Fitting a Nanobody to Dienelactone Hydrolase

A polar protein surface is already well served by water, so a binder must replace the hydrogen bonds it displaces. This site on dienelactone hydrolase poses that problem: its loops are rich in serine and glycine, and several arginines lie among a few hydrophobic side chains. Charge, hydrogen bonding and shape all have to be matched within one small area.

The target sequence is: MTTLRIPAGTASLEGDLVEPPGGRAVVVFAHGSGSSRHSPRNRRVAAFLNEQGFGTLLFDLLTPEEGEMDARTARLRFDIGLLAGRLGRVVAWLRAGPAPPSVGLFGASTGAAAALVAAARRPGDVAAVVSRGGRPDLAGPDLAEVRSPTLFVVGGQDRQVLALNEQALEAMGGPAAGHRLVVVPGAGHLFEEPGALEEVGRLTAQWFREHLSE

The starting nanobody (VHH) is: EVQLVESGGGVVQPGGSLRLSCAASGFIFSDLNLYWYRQAAGIERELIASINYDDEINYVDSVKGRFTISRDNSENTMYLQMNSLRAEDTGLYYCAAQDEVRYTTSDPPFLYWGQGTLVTVSS

Here is the predicted structure of the unmutated complex.
Amino acid sequence: MTTLRIPAGTASLEGDLVEPPGGRAVVVFAHGSGSSRHSPRNRRVAAFLNEQGFGTLLFDLLTPEEGEMDARTARLRFDIGLLAGRLGRVVAWLRAGPAPPSVGLFGASTGAAAALVAAARRPGDVAAVVSRGGRPDLAGPDLAEVRSPTLFVVGGQDRQVLALNEQALEAMGGPAAGHRLVVVPGAGHLFEEPGALEEVGRLTAQWFREHLSE
Amino acid sequence: EVQLVESGGGVVQPGGSLRLSCAASGFIFSDLNLYWYRQAAGIERELIASINYDDEINYVDSVKGRFTISRDNSENTMYLQMNSLRAEDTGLYYCAAQDEVRYTTSDPPFLYWGQGTLVTVSS
Repeated sequence: MTTLRIPAGTASLEGDLVEPPGGRAVVVFAHGSGSSRHSPRNRRVAAFLNEQGFGTLLFDLLTPEEGEMDARTARLRFDIGLLAGRLGRVVAWLRAGPAPPSVGLFGASTGAAAALVAAARRPGDVAAVVSRGGRPDLAGPDLAEVRSPTLFVVGGQDRQVLALNEQALEAMGGPAAGHRLVVVPGAGHLFEEPGALEEVGRLTAQWFREHLSE
Repeated sequence: EVQLVESGGGVVQPGGSLRLSCAASGFIFSDLNLYWYRQAAGIERELIASINYDDEINYVDSVKGRFTISRDNSENTMYLQMNSLRAEDTGLYYCAAQDEVRYTTSDPPFLYWGQGTLVTVSS
């Protein structure tokens, strides 16, 4: 794992990169509101993806200074346009060079909205998306423009979020457009129940194996 | 019907300790990002400590090393252990919560607030 600073316009974002042997597929994580690159849940999914042969990039969507301000205001964590713009620049940075990796996005909660907007705005750069307990409704009108195959993973006890993800799937054209929603029975918003987060990891690895280039 | 209720405030001498509690009801507590704010007379509320749903903790510099935030998801309660109290720590202490699932249209995006508990540090 390599800790690094990623240029994203005028911002410099902190990130942790794990490169797979061969350097072919990288999953970039968009953390949820109030979280960071240090999210234990994202790190557990990332570690499983590393075992499955994927590289991973976990990074902070906000600079340290912005994170301090956001802790007081809670404004930046919900500015999906800002977050998606940064995520898109990070993906472009990762893909710079003669042999760019295939990139998938993994978004948690509000991070899923940022991932969907980034995918809508950069369809050639994002090969697939996985949303864990996501808020795709926050992607707004960009949701209809997502071409990247998207897997929504939602806990069965997370009823409000499930309804929002079902509506998003329909708005995106459903399975006919290459998208899917999977319910993890008995799981809540954070997938804390025994085996729940492991199932998220398994579904995520399966989706990215199917849709990312090797 | 969501509710946050602070308790544990009181009068204490400089150098003393207090433990504040914030009991939450009507939330899925484990999903919450949780905060302690304080407000001195005539001053805007300031964030002093936070603990998110992943147990990532942050403090402002003025309380680092003296205050400890924690949460007990089995009791739906957040705590603030305040040690080495100073006169400038006097004020109303509020807990606040952000529920990631309950989107709000308020600007800024919504925090739920408790009623506050008074801490007075005086000789």

All structures here are predicted, and each verdict on binding comes from a computed interface score, not a measurement. Residues are numbered sequentially along each chain, without an antibody numbering scheme. Mutations are always in the binder, whose binding loops are CDR1, CDR2 and CDR3, and each mutant is compared with the parent, the best design up to that point.

The first mutation, Y53->N, replaces a CDR2 tyrosine that rests against target L190. By the score the mutant is far superior, and it becomes the parent. The asparagine still reaches L190, and its backbone forms a hydrogen bond to target R41. Nearby, binder D54 gains a hydrogen bond to the R41 backbone and binder E56 meets target P40, although binder P108 leaves target R75. The smaller side chain probably lets CDR2 settle more closely against this helix.

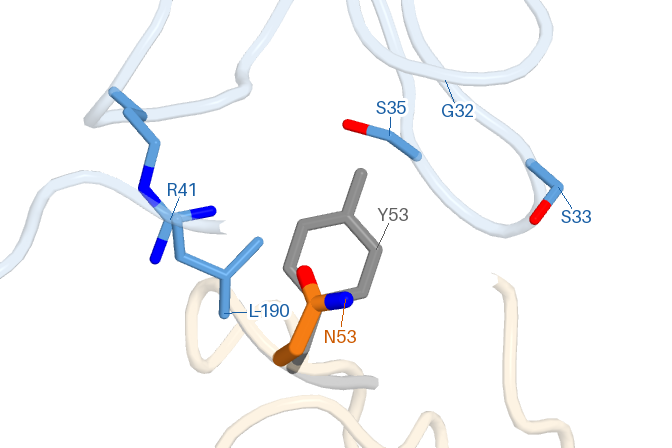
Y53->N near target G32, S33, S35, R41 and L190, with the old side chain in gray, the new one in orange and target residues in blue. Each close-up shows one of several predicted models, with close polar atoms joined by dashes; the text follows the consensus of the predictions, so the two can differ.

T105->P + P109->D alters two CDR3 residues: T105 has no steady contact with the target, and P109 only grazes target F78. The pair proves superior, and both mutations are carried forward. P105 lies against target L138, D109 finds no lasting partner, and the backbone of binder V101 gains a hydrogen bond to target R135. Moving a proline may reshape the loop usefully, but neither mutation can be credited alone.

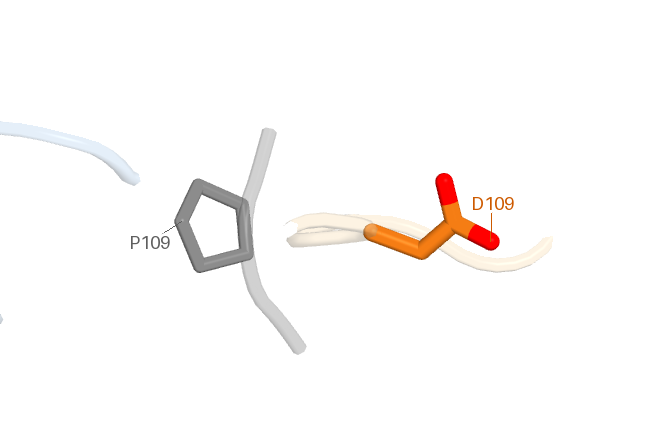
P109->D, with no target residue close enough to be drawn.

In Y103->P, the residue replaced is a CDR3 tyrosine that contacts target F78 and L138 and hydrogen bonds through its backbone to target R135. The score rates this mutant inferior, so the parent stays. Proline keeps the backbone bond but loses both hydrophobic contacts, and binder V101 loses its bond to R135. The compact proline ring seems unable to cover the surface that tyrosine spans.

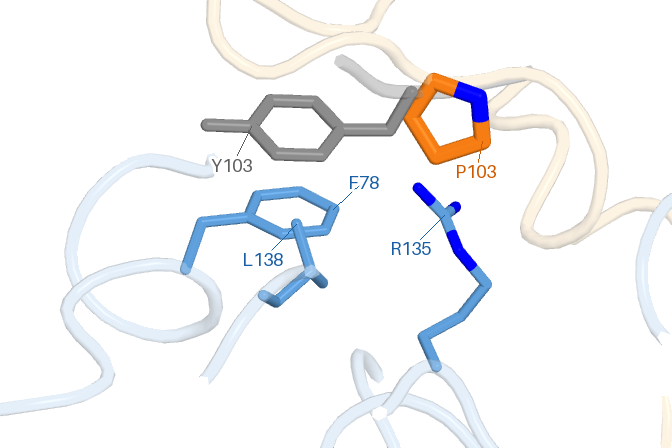
Y103->P beside target F78, R135 and L138.

Binder Q98, also in CDR3, hydrogen bonds to target S33 and R77 and leans on target F78. With Q98->L the score is essentially unchanged, and glutamine is retained. Leucine preserves the F78 contact while giving up the hydrogen bonds, and binder L111 parts from target A74. Those bonds may earn little more than the cost of taking the polar groups out of water.

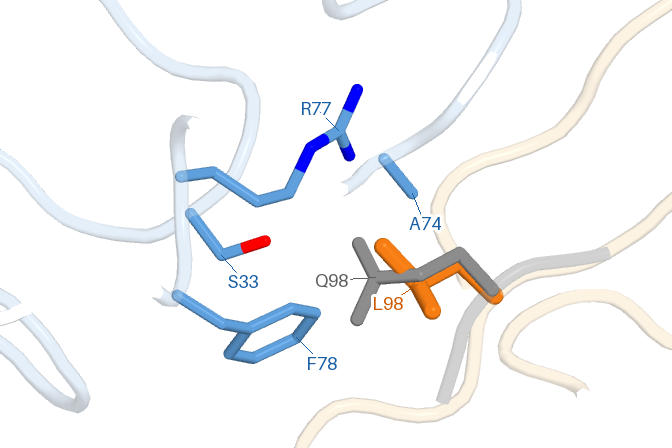
Q98->L with target S33, A74, R77 and F78.

D31->P changes a CDR1 aspartate that sits against target H189. The result is far inferior to the parent and is set aside. Proline leaves H189 and only brushes target L190. Elsewhere, binder D54 trades its bond to the target R41 backbone for contacts with target S35 and S39, and binder E100 loses a hydrogen bond to target S33. Proline restricts the backbone, so a distortion of CDR1 may be spreading to the other loops.

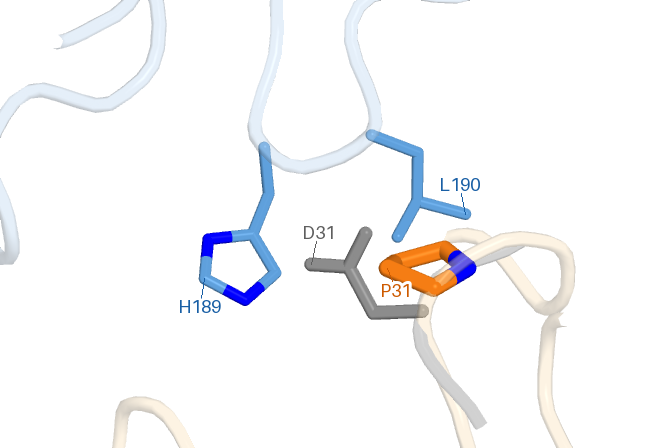
D31->P next to target H189 and L190.

E56->A + E100->L exchanges two glutamates for nonpolar residues. In CDR2, E56 hydrogen bonds to target S36 and touches target P40. In CDR3, E100 hydrogen bonds to target S33, S109 and H189, lies against target F78 and H189, and makes a backbone bond to target R135. This mutant is far inferior by the score and is not kept. The prediction cannot place it reliably on the target, so no new contacts can be described. The loss of polar partners is a plausible cause, though the share of each mutation is unknown.

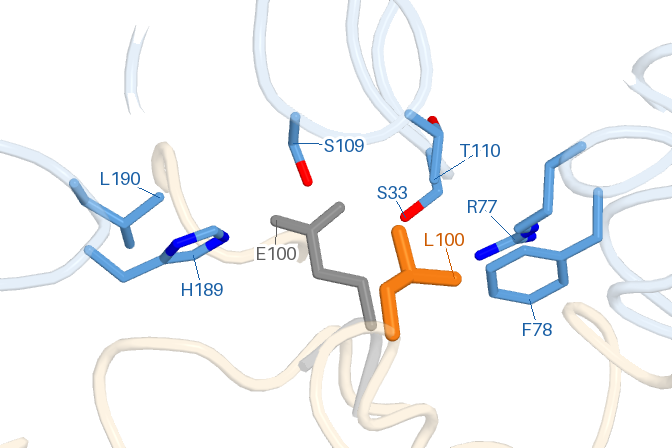
E100->L, with the mutant overlaid on the parent's pose, among target S33, R77, F78, S109, T110, H189 and L190.

Q98->D + S106->N pairs a change at the glutamine that contacts target S33, R77 and F78 with one at a CDR3 serine that has no regular partner. The mutant scores about level with the parent, and neither mutation is adopted. D98 replaces the glutamine's contacts with a salt bridge to R77, while N106 remains unengaged. The charge pair may roughly repay what is lost.

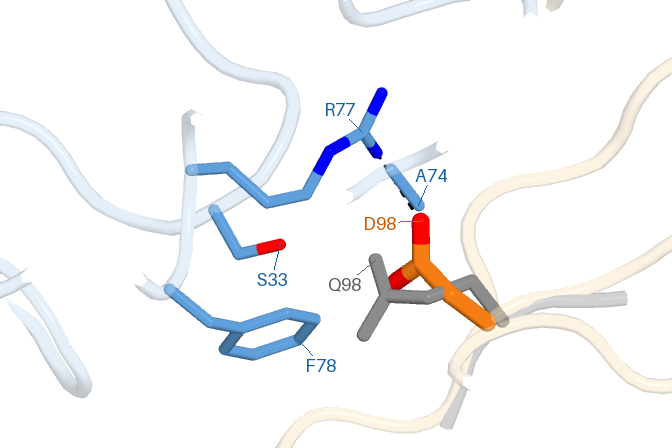
Q98->D in the double mutant, with target S33, A74, R77 and F78.

Q98->D alone changes the same glutamine, with its bonds to target S33 and R77 and its contact with target F78. Again the score hardly moves, and the parent stands. The salt bridge to R77 reappears, and binder E100 loses its bond to S33. Comparison with the double mutant suggests that S106->N has little effect. Since an amide, an acid and a hydrocarbon fare alike, position 98 appears tolerant despite lying in the interface.

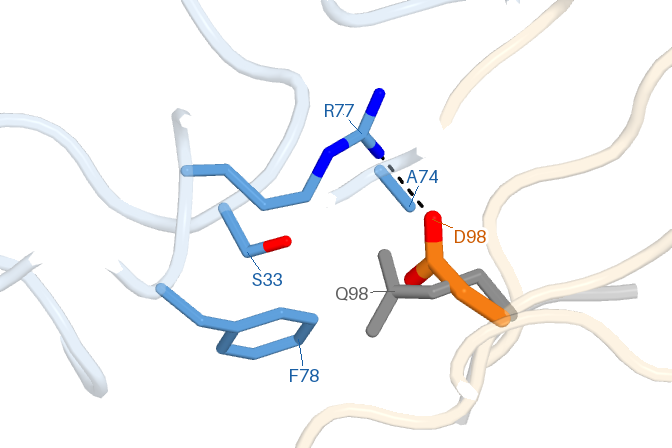
Q98->D as a single mutation, with target S33, A74, R77 and F78.

N53->D puts a negative charge on the CDR2 residue that touches target L190 and bonds through its backbone to target R41. The mutant is inferior by the score, and asparagine stays. Aspartate holds both contacts and adds a salt bridge to R41, while binder V101 loses its backbone bond to target R135. The local contacts do not explain the decline. One possibility is that another acid beside binder D54 and E56 costs more in repulsion and desolvation than the salt bridge returns.

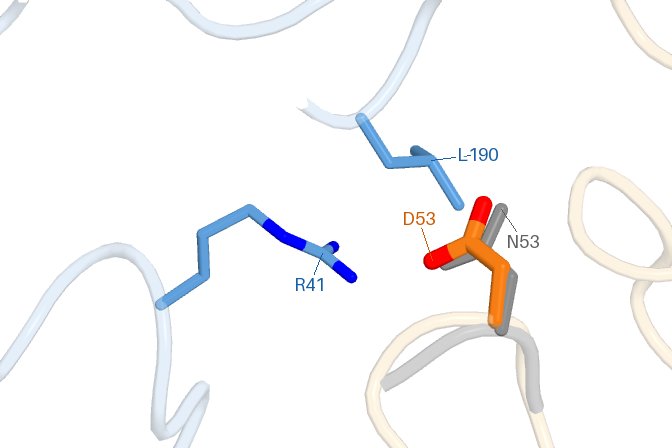
N53->D alongside target R41 and L190.

Toward the end of CDR3, F110->I replaces an aromatic ring that lies on target A74, R75 and F78. This mutant is superior by the score and takes over as the parent. Isoleucine touches the same residues, so the contacts alone do not account for the gain. A more compact aliphatic side chain may fit this patch with less strain.

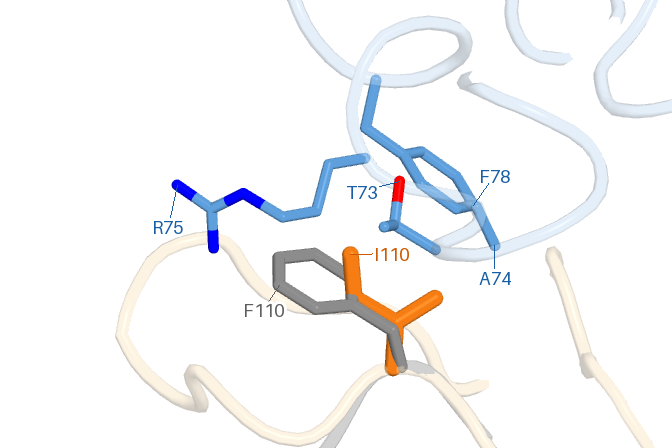
F110->I near target T73, A74, R75 and F78.

N53->P substitutes proline for the asparagine that contacts target L190 and makes a backbone bond to target R41. The score places it far below the parent, which is retained. The L190 contact survives, but the bond to R41 is gone. Binder D54 also loses its bond to the R41 backbone, and both it and binder E56 pick up target S35. In CDR3, E100 and I110 lose packing against target H189 and F78, respectively. Proline has no backbone NH and few available conformations, and either limitation could unseat CDR2.

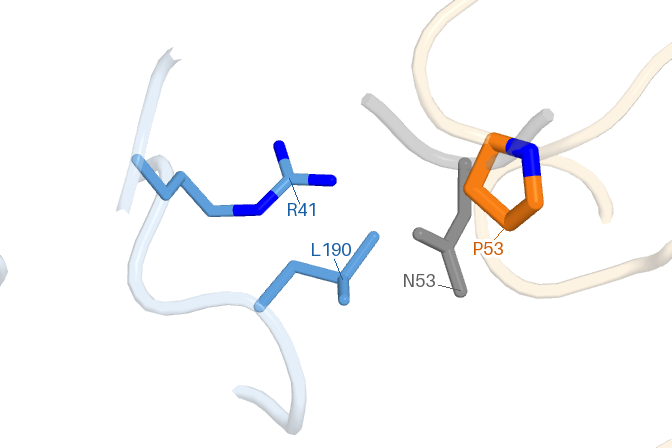
N53->P with target R41 and L190.

D54->N + Y103->M involves two loops. In CDR2, D54 forms a salt bridge with target R41, hydrogen bonds to target S39 and the R41 backbone, and presses against target P40 and R41. In CDR3, Y103 spans target F78 and L138 and makes a backbone bond to target R135. The combination is far inferior and is dropped. N54 keeps the S39 bond and the packing but loses the salt bridge and the bond to the R41 backbone. M103 retains F78 and its backbone bond, and lies against target T110 and R135 in place of L138. Binder N33 and Q98 lose hydrogen bonds too, and new contacts with target R72 and S35 apparently do not compensate. The missing charge, the missing ring or both could be responsible.

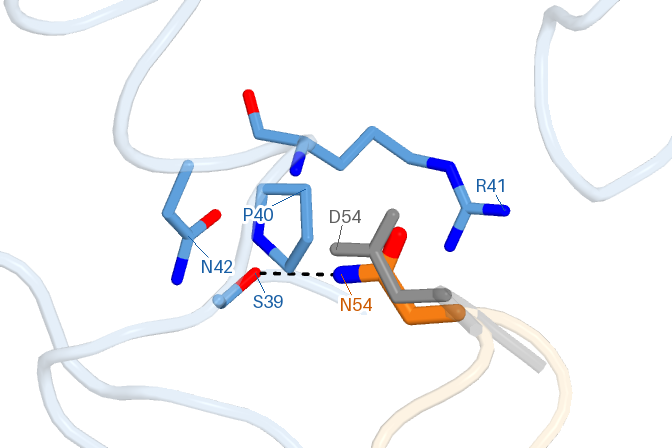
D54->N beside target S39, P40, R41 and N42.

Y103->R places a long cationic side chain where tyrosine meets target F78 and L138. By the score it is far inferior, and the parent is unchanged. Arginine keeps F78 and the backbone bond to target R135 but misses L138. Binder E56 gains a contact with target S39, whereas binder E100 loses its bond to target S33 and its packing against target H189, and binder V101 releases R135. A positive charge is probably ill suited to a hydrophobic patch that borders a target arginine.

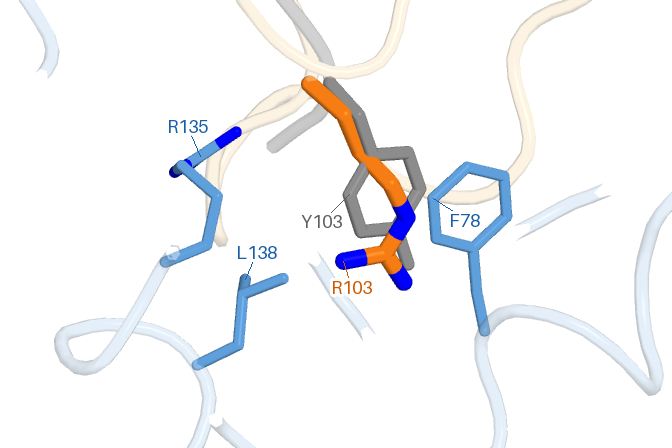
Y103->R near target F78, R135 and L138.

E100->N shortens and neutralizes the CDR3 glutamate that hydrogen bonds to target S33, S109 and H189. A far inferior score follows, and glutamate is kept. Asparagine holds only S33 and the backbone bond to target R135, with no contact to S109 or H189. Either reach or charge could matter, since this mutation alters both.

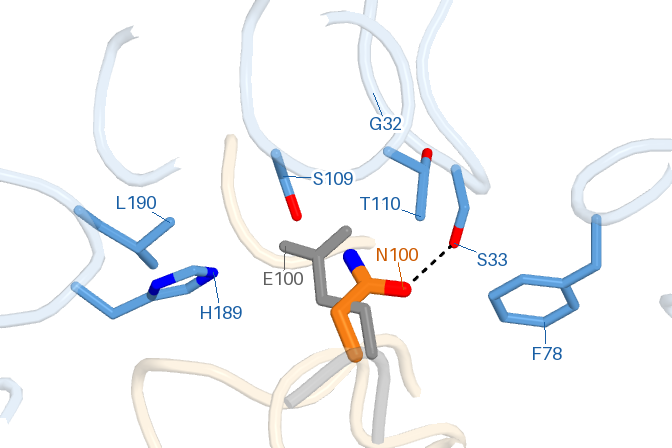
E100->N among target G32, S33, F78, S109, T110, H189 and L190.

Q98->L + I110->P changes both flanks of CDR3, where Q98 contacts target S33, R77 and F78 and I110 covers target A74, R75 and F78. The mutant is neither superior nor inferior to any clear degree, so the parent remains. L98 touches only F78. P110 keeps A74 and F78 but not R75, which instead hydrogen bonds to the backbone of binder P108. Because Q98->L is neutral in an earlier parent, proline is probably an acceptable compact residue at position 110.

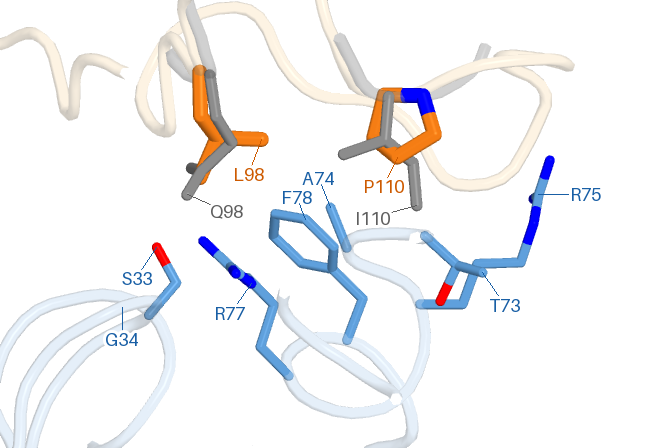
Q98->L + I110->P with target S33, G34, T73, A74, R75, R77 and F78.

Y103->N sets a small amide in place of the ring that contacts target F78 and L138. The mutant comes out far inferior and is not carried forward. Only the backbone bond to target R135 remains at this position. Binder I110 slips off target A74 and R75, while binder P108 and E56 gain contacts with target F78 and S39, respectively. Every replacement tried for Y103 loses its L138 contact, which suggests that bridging F78 and L138 is the tyrosine's main contribution.

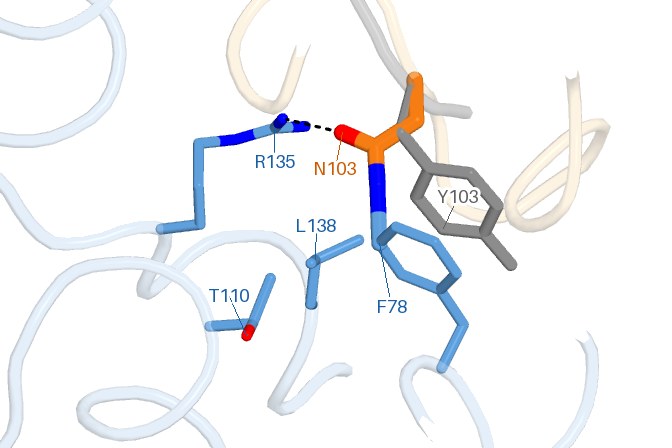
Y103->N next to target F78, T110, R135 and L138.

V101->Q replaces a CDR3 valine that nestles against target Q160, V161 and H189 and makes a backbone bond to target R135. The score marks the mutant as inferior, and valine stays. Of those contacts glutamine retains only H189, although binder N53 gains a hydrogen bond to target R41. A short, branched hydrophobic group probably fills this space better than a flexible polar one.

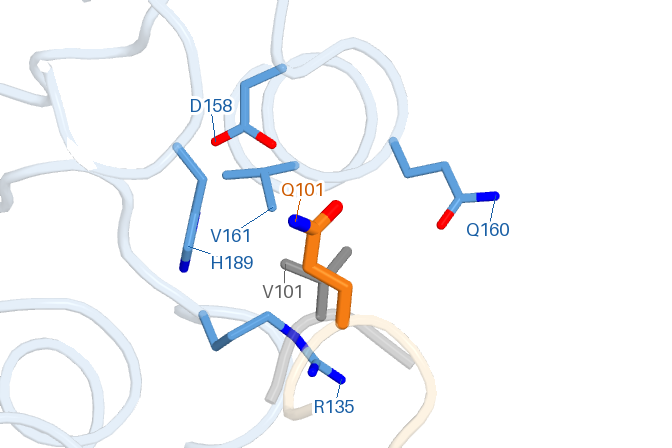
V101->Q with target R135, D158, Q160, V161 and H189.

E100->Q removes the charge but preserves the length of the glutamate that bonds to target S33, S109 and H189. It is far inferior by the score, leaving the parent in place. Like asparagine, glutamine keeps only S33 and the backbone bond to target R135. Length alone is therefore insufficient. The likely requirement is the carboxylate, whose two charged oxygens can both accept hydrogen bonds from the serines and histidine.

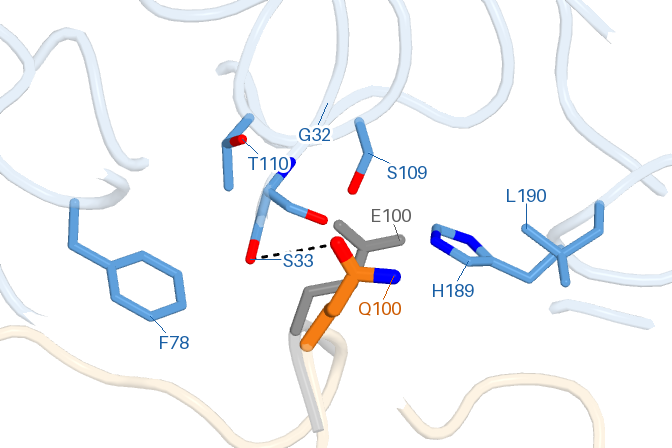
E100->Q amid target G32, S33, F78, S109, T110, H189 and L190.

The best design in the series carries Y53->N + T105->P + P109->D + F110->I. It is far superior to the starting nanobody by the score, and its interface is predicted with confidence.

Its sequence is: EVQLVESGGGVVQPGGSLRLSCAASGFIFSDLNLYWYRQAAGIERELIASINNDDEINYVDSVKGRFTISRDNSENTMYLQMNSLRAEDTGLYYCAAQDEVRYTPSDPDILYWGQGTLVTVSS

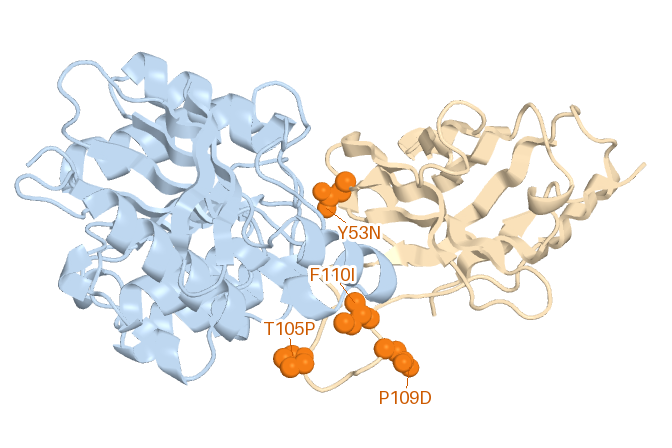
The whole final complex, with the target in pale blue, the binder in pale orange and the side chains that differ from the start as orange spheres.

For this target, the predictions favor a CDR3 that combines a precisely placed acid with hydrophobic neighbors. That means glutamate at binder position 100 to engage target S33, S109 and H189, valine at 101 against target Q160 and V161, and tyrosine at 103 across target F78 and L138. Binder position 110 does best with a compact nonpolar residue such as isoleucine, while P105 and D109 are supported only as a pair. In CDR2, the predictions favor a small, neutral asparagine at 53, whose backbone can bond to target R41. Binder D54 supplies a salt bridge to that arginine, though its value is not tested separately.

Binder positions 98 and 106 tolerate the substitutions tried. The changes to avoid, because they are expected to weaken binding, are proline at 31 or 53, tyrosine or an extra acid at 53, a neutral residue at 100, a longer polar side chain at 101, and loss of the aromatic ring at 103.